Side-chain replacements in a nanobody against FlgN

The target is the flagellar protein FlgN from the PVC group of bacteria, with this sequence: MNTAEFLSSLAVELGDYLEVCGRAYQLVQEENRYLNSSSPRDAYSKSEERKELLERVSGAMVRIKAHKALWAKIPAGERVKHMNISQLIKQNMDLIMKTVMLDRENEKLMLKHGMVPPDRLPSSAQNNPGAVAGMYQRNQPGG

The starting nanobody, numbered sequentially like the target, is: QVQLQESGGGLVQPGGSLRLSCAASGTTISEVVMGWYRQAPGKERELVASIGFSDSTYYAESVEGRFTISRDNVKNTLYLQMNSLKPEDTAMYYCRDFSRSSWGQGTQVTVSS

Structure prediction before any mutation:
């Protein structure tokens, strides 16, 4: 696969991740609405869809990290011709970040309601904001 | 319930311009990732442009420099300014809210000599 074919394929893949990450964000927003309502336990109503979507988001994060590493190895003169790729990476990472942050807020709300939150992030990452920020900074593209 | 309504398509000569609009209700477009897809007959739907939370913009290679995505947060409306149109831009254009499963009805753009 030549560079042009790789970058075209990458743009399609990153567009597909916007779809997956967008659906996950919507689901976490629905859970947040239930948790702030008179019926907070309704946040459990989509547990299987949540599991599937968040696994797909986790997979997308791994693939985006790998793509960022490959992108960084492309010569700068070639990268300038395809700066749109870095914008798609940024849009995906921003969407993922909002999803993760809201999911953490939902975890706090569930505990406040005496509910049992689903297992999401390592306890050390949850208790160490600097480690979490470093994780996302290491994954941010140069664009 | 989210609804997306596209408008502004039509018949235009090569080199012409069109401005597509997408009026949104049930969502605040400044708080979501929005985009435009197009689908030519017999082709797969293609992401043409998208605009993110911080107004980051993506454009497909085939439209870079000719198309501009923007939004008016007061009117809750997404736009696609399409300049220097080519016959290859002929397609049904769809508005997309990536934070929901919503699609618009589409608006036809036809570029013919």
């Amino acid at each position: 696969m030549n560079t042009a074919e790789f970058l075209s394929s990458l743009a399609v893949e990153l567009g597909d991740y916007l779809e997956v990450c967008g659906r996950a964000y919507q689901l976490v927003q629905e859970e947040n609405r239930y948790l702030n309502s008179s019926s907070p336990r309704d946040a459990y109503s989509k547990s299987e869809e949540r599991k599937e979507l968040l696994e797909r988001v986790s997979g997308a994060m791994v693939r985006i990290k790998a793509h960022k590493a490959l992108w960084a190895k492309i010569p700068a003169g070639e990268r300038v011709k395809h700066m749109n790729i870095s914008q798609l990476i940024k849009q995906n990472m921003d969407l993922i970040m909002k999803t993760v942050m809201l999911d953490r807020e939902n975890e706090k709300l569930m505990l406040k309601h005496g509910m049992v939150p689903p297992d999401r992030l390592p306890s050390s990452a949850q208790n160490n904001p600097g480690a979490v920020a470093g994780m996302y900074q290491r994954n941010q593209p140069g664009g | 319930q989210v609804q997306l309504q596209e408008s502004g398509g039509g018949l235009v000569q090569p080199g012409g311009s069109l401005r597509l609009s997408c009026a949104a209700s049930g969502t605040t477009i400044s708080e979501v990732v929005m985009g435009w897809y197009r689908q030519a007959p017999g082709k797969e739907r293609e992401l043409v442009a998208s605009i993110g939370f911080s107004d980051s913009t993506y454009y497909a290679e085939s439209v870079e420099g000719r198309f501009t995505i923007s939004r008016d947060n007061v009117k809750n409306t997404l736009y696609l300014q399409m300049n220097s149109l080519k016959p290859e831009d002929t397609a049904m254009y769809y508005c997309r809210d990536f934070s929901r499963s919503s699609w618009g009805q589409g608006t036809q753009v036809t570029v013919s000599s």

All structures and effects on binding described here are computed, not measured.

We begin in the nanobody's CDR2 with Tyr58→Arg, which is predicted to impair binding severely. In the starting design, our first reference, the tyrosine rests against the target's Asn84 and Leu88. The arginine variant cannot be placed reliably, so its contacts are unknown, but a positive charge is plausibly a poor partner for that leucine.

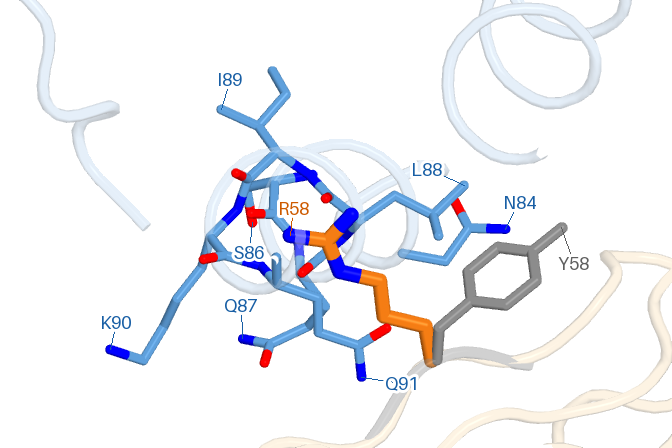
Tyr58→Arg laid onto the reference pose near target Asn84, Gln87, Leu88 and Gln91, with the old side chain in gray, the new one in orange and target residues in blue. Dashes in these pictures mark polar contacts in a single prediction; the text goes by what most predictions agree on, which may be fewer bonds.

Phe53→Trp, in the same loop, comes out far behind in the prediction. Both rings lie against the target's Asp94, Leu95 and Lys98. The nanobody's Ser54 even gains a hydrogen bond to Asp94, while its Arg100 loses contact with the target's Gln26. These changes hardly explain so large a drop, though the bigger ring may shift how the nanobody sits.

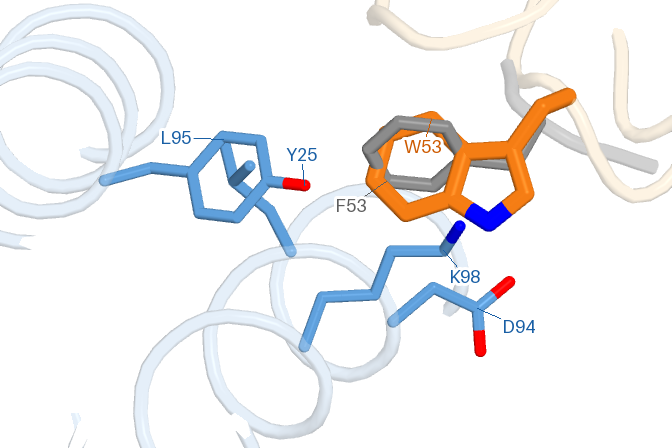
Phe53→Trp with target Tyr25, Asp94, Leu95 and Lys98.

Back at position 58, Tyr58→Gln is predicted to impair binding. Glutamine keeps the contacts with the target's Asn84 and Leu88 and adds Gln87. However, the backbone hydrogen bond from the nanobody's Tyr59 to Asn84 disappears, as does the contact between Arg100 and Gln26. A polar amide probably covers Leu88 less favorably than the ring does.

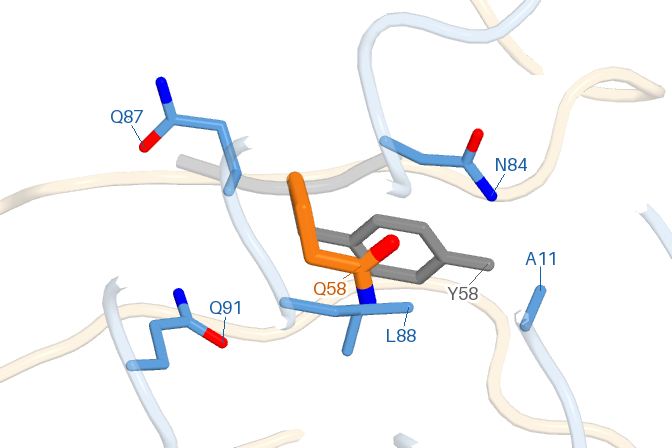
Tyr58→Gln with target Asn84, Gln87 and Leu88.

In CDR3, Ser101→Val leaves the prediction essentially unchanged. The serine only grazes the target's Arg23 and Gln26, and valine only grazes Arg23. At the rim of the interface, exchanging a hydroxyl for a small nonpolar group seems to matter little, and we keep the serine.

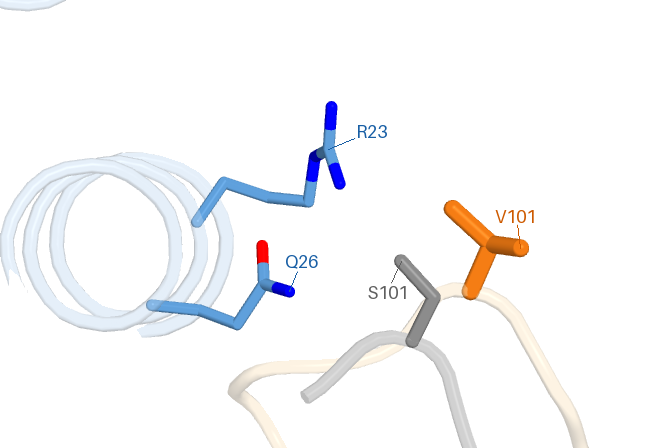
Ser101→Val with target Arg23 and Gln26.

With Phe98→Lys, also in CDR3, the variant falls far behind in the prediction. The phenylalanine sits against the target's Leu18 and Glu19, and with lysine there is no trustworthy model of the complex. You might expect lysine to pair with the glutamate, but the result suggests that a nonpolar surface against this helix is worth more than an opposite charge.

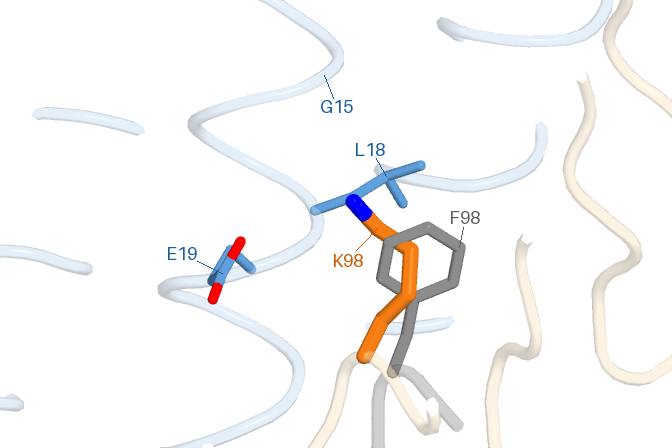
Phe98→Lys with target Gly15, Leu18 and Glu19.

Returning to CDR2, Ser56→Asp is predicted to improve binding. The serine touches the target's Lys90 and makes a backbone hydrogen bond to Gln91. Aspartate preserves both interactions and adds a salt bridge to Lys90 and a side-chain hydrogen bond to Gln91. These gains apparently outweigh the nearby negative charge of the target's Asp94. The nanobody's Arg100 again leaves Gln26, so that contact looks dispensable. This variant becomes the reference.

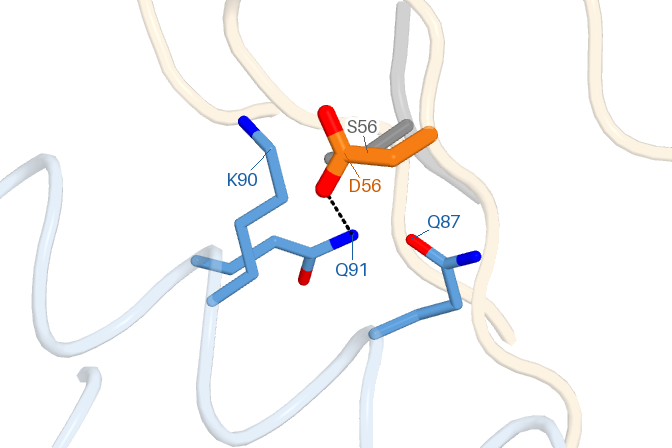
Ser56→Asp with target Gln87, Lys90 and Gln91.

On that background, Phe98→Gln is predicted to impair binding heavily. Glutamine still reaches the target's Leu18 but no longer lies against Glu19, and the nanobody's framework residue Tyr37 loses its hydrogen bond to that glutamate. With both a charged and a neutral polar replacement faring badly, we can infer that the ring supplies nonpolar contact and may help hold Glu19 where its partners can reach it.

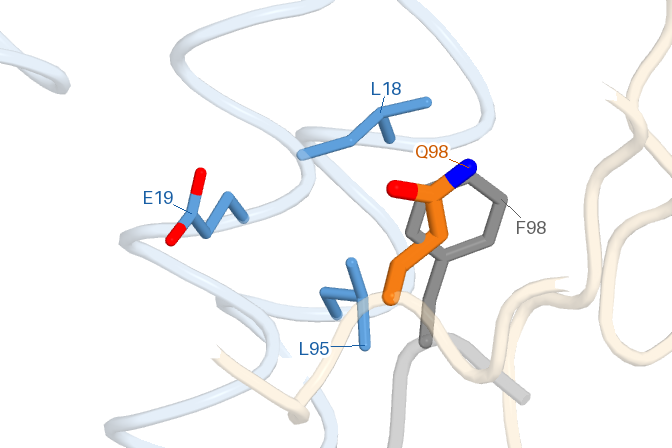
Phe98→Gln with target Leu18, Glu19 and Leu95.

The CDR2 replacement Ser54→Ala comes out behind the reference in the prediction. Serine and alanine both just brush the target's Lys90, so the contacts do not explain the loss. The hydroxyl might support the shape of the loop, but that is a guess.

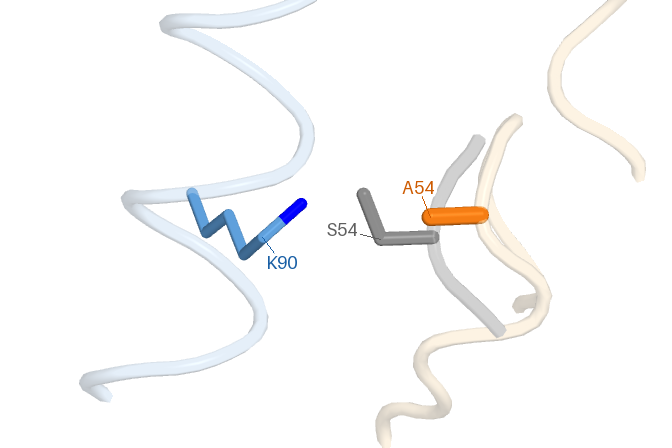
Ser54→Ala with target Lys90.

For Tyr58→Leu, the prediction is a large impairment of binding. In place of a ring seated against the target's Asn84 and Leu88, we get a complex too uncertain to interpret. Being nonpolar is evidently not enough here. Leucine is shorter than tyrosine and branched, and it may fit this surface poorly.

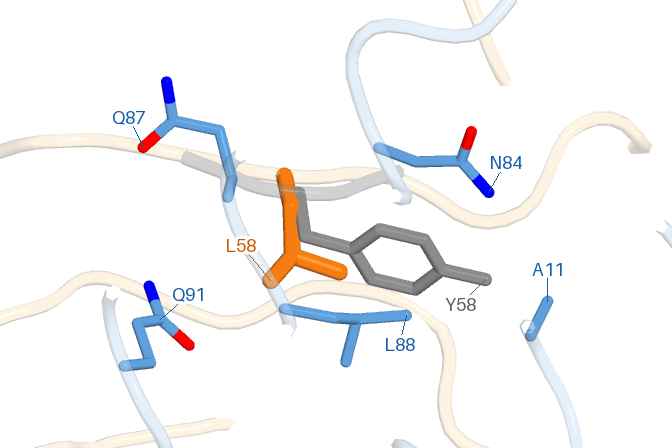
Tyr58→Leu with target Asn84, Gln87, Leu88 and Gln91.

Asp56→Trp lands far behind in the prediction. The aspartate pairs with the target's Lys90 and hydrogen-bonds to Gln91, whereas the tryptophan variant yields no dependable binding geometry. A bulky, uncharged ring cannot reproduce the carboxylate's interactions, and it may crowd a spot that accommodates serine and aspartate.

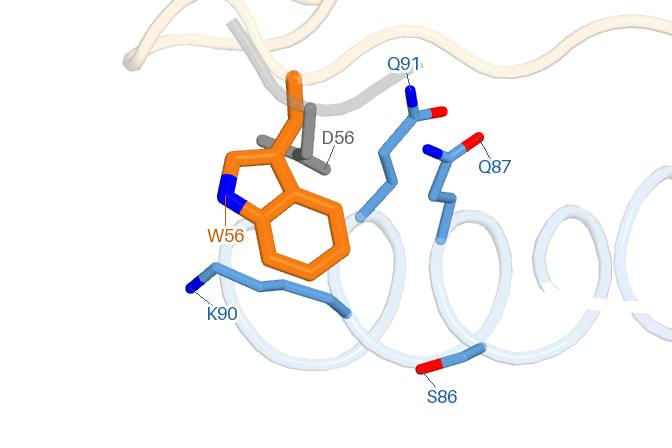
Asp56→Trp with target Gln87, Lys90 and Gln91.

At the same position, Asp56→Ile is predicted to impair binding sharply. Isoleucine lies against the target's Gln87 and Lys90 and retains the backbone hydrogen bond to Gln91, and the nanobody's Arg100 regains Gln26. The salt bridge and the side-chain hydrogen bond, however, are gone. Nonpolar contact appears to be a poor substitute among these polar neighbors, even though it removes the like charge beside the target's Asp94.

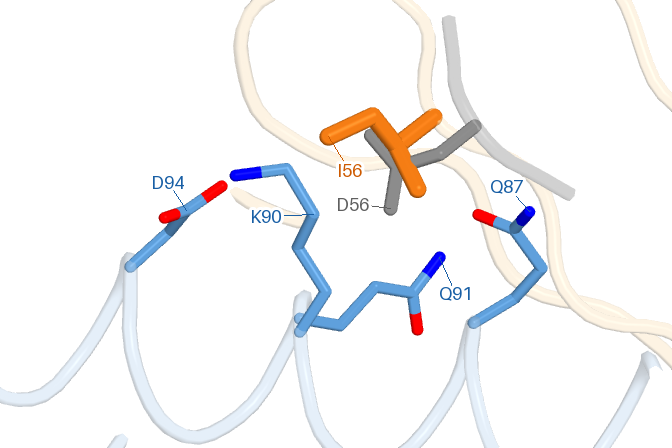
Asp56→Ile with target Gln87, Lys90, Gln91 and Asp94.

Tyr58→Phe comes out about level with the reference in the prediction. The ring stays against the target's Asn84 and Leu88 and also touches Ala11. Elsewhere, the nanobody's Asp56 loses its salt bridge to Lys90, and its Arg100 comes near the like charge of the target's Arg33. The tyrosine hydroxyl seems unnecessary, although small gains and losses could be cancelling. The reference stays as it is.

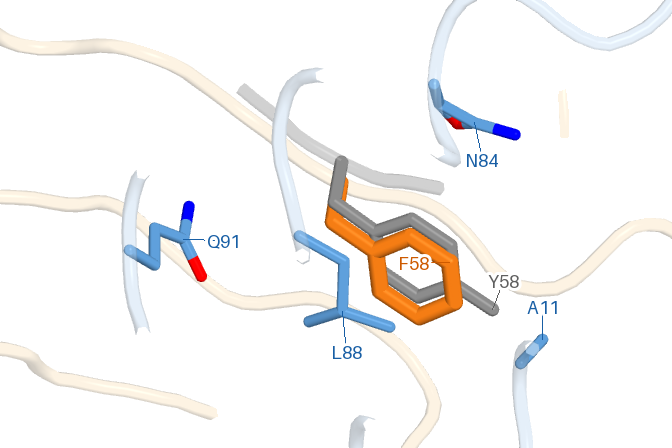
Tyr58→Phe with target Ala11, Asn84, Leu88 and Gln91.

With Tyr58→Met, the variant comes out ahead in the prediction. Methionine keeps the contacts with the target's Asn84 and Leu88 and extends to Gln87. The nanobody's framework residue Glu61 now rests against the target's His82, while Tyr59 gives up its backbone hydrogen bond to Asn84.

Notice that glutamine at position 58 touches the same residues and loses the same hydrogen bond, yet falls behind. The difference probably lies in the side chain itself: methionine is largely nonpolar, unlike glutamine or arginine, and longer and more flexible than leucine. We carry Met58 forward alongside Asp56.

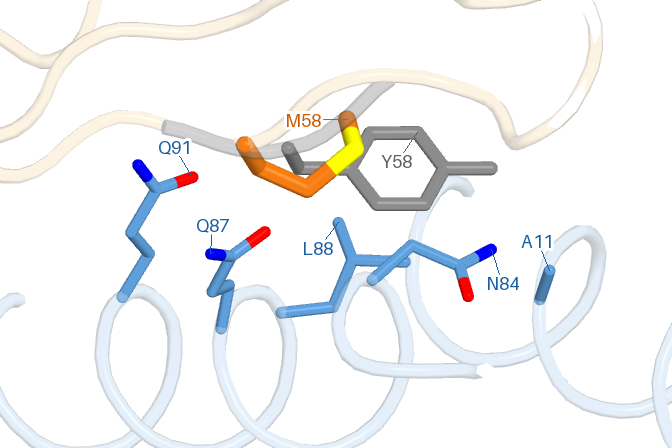
Tyr58→Met with target Asn84, Gln87, Leu88 and Gln91.

In CDR3, Ser99→Gly is predicted to improve binding. The serine lies against the target's Gln26. Glycine gives up that contact and makes a backbone hydrogen bond to the target's Glu19, while the backbone of the nanobody's Phe98 now bonds to Gln26. Removing the side chain probably gives the loop the room or flexibility to present its main chain to the helix. Gly99 joins the reference.

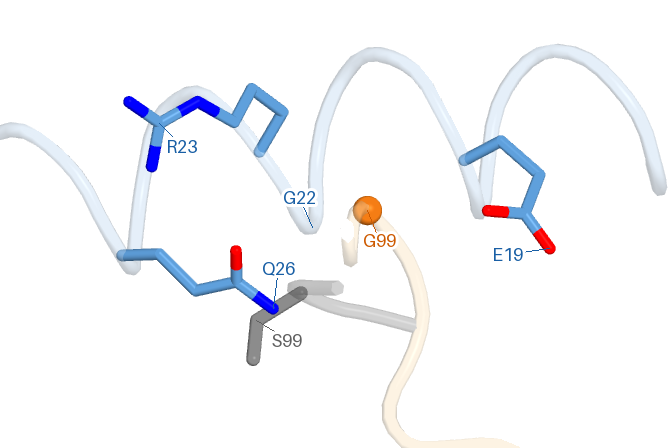
Ser99→Gly with target Glu19, Gly22, Arg23 and Gln26.

Ile51→His, in CDR2, makes no appreciable difference to the prediction. Either residue has only marginal contact with the target's Gln91, so the change in chemistry probably goes largely unfelt across the interface. The isoleucine stays.

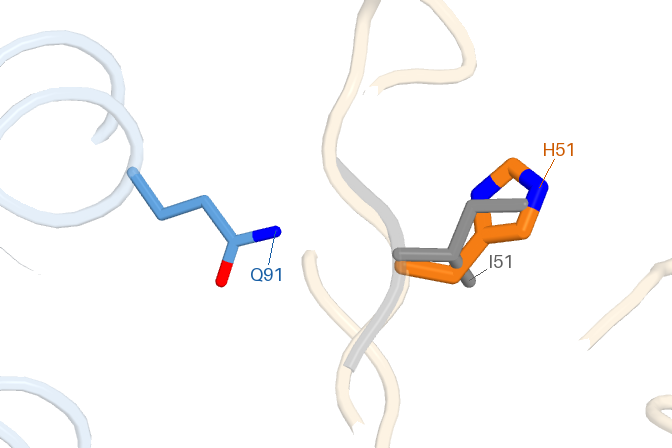
Ile51→His with target Gln91.

The best design overall therefore carries Ser56→Asp, Tyr58→Met and Ser99→Gly. It comes out far ahead of the starting nanobody in the prediction, and its interface is modelled with confidence.

Its sequence is: QVQLQESGGGLVQPGGSLRLSCAASGTTISEVVMGWYRQAPGKERELVASIGFSDDTMYAESVEGRFTISRDNVKNTLYLQMNSLKPEDTAMYYCRDFGRSSWGQGTQVTVSS

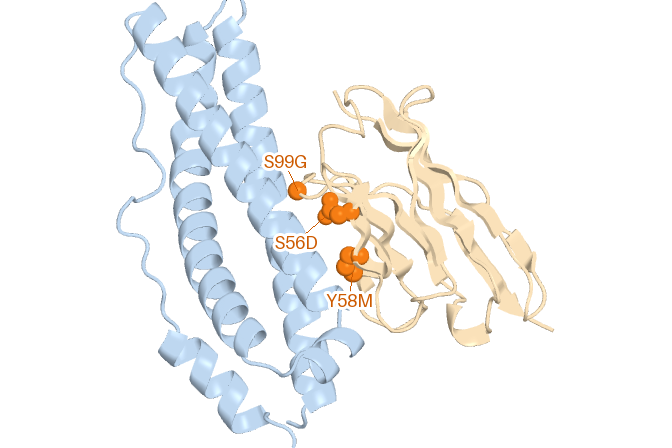
The whole final complex, with the target in pale blue, the nanobody in pale orange and the side chains that differ from the start as orange spheres.

So what does this target want from a binder? Along the target helix running from Asn84 to Lys98, the predictions favor a mix of nonpolar and polar side chains from CDR2. Phenylalanine suits position 53, where it meets the target's Tyr25, Asp94, Leu95 and Lys98, with the nanobody's Val33 also touching Leu95. Position 56 favors a small polar residue, with aspartate the best of those tried. Its hydrogen bonds to Gln91 persist in the final model while the salt bridge to Lys90 does not, so charge pairing may be only part of its value. Position 58 favors flexible, nonpolar methionine against Asn84, Gln87 and Leu88, and tolerates tyrosine or phenylalanine. Hydrogen bonds from the nanobody's Ser50 to Gln91, the Thr57 backbone to Gln87 and Glu61 to His82 complete this side, though those positions are not varied here.

On the target helix carrying Leu18, Glu19 and Gln26, the predictions favor phenylalanine at nanobody position 98 and glycine at 99, with the backbone available for hydrogen bonds. Glu19 is a hub in the model, engaging the nanobody's Tyr37, Arg96 and Gly99.

The predictions argue against tryptophan at nanobody position 53, alanine at 54, bulky nonpolar residues at 56, arginine, glutamine or leucine at 58, and lysine or glutamine at 98. The peripheral positions 51 and 101 accept the replacements tried, with no predicted gain.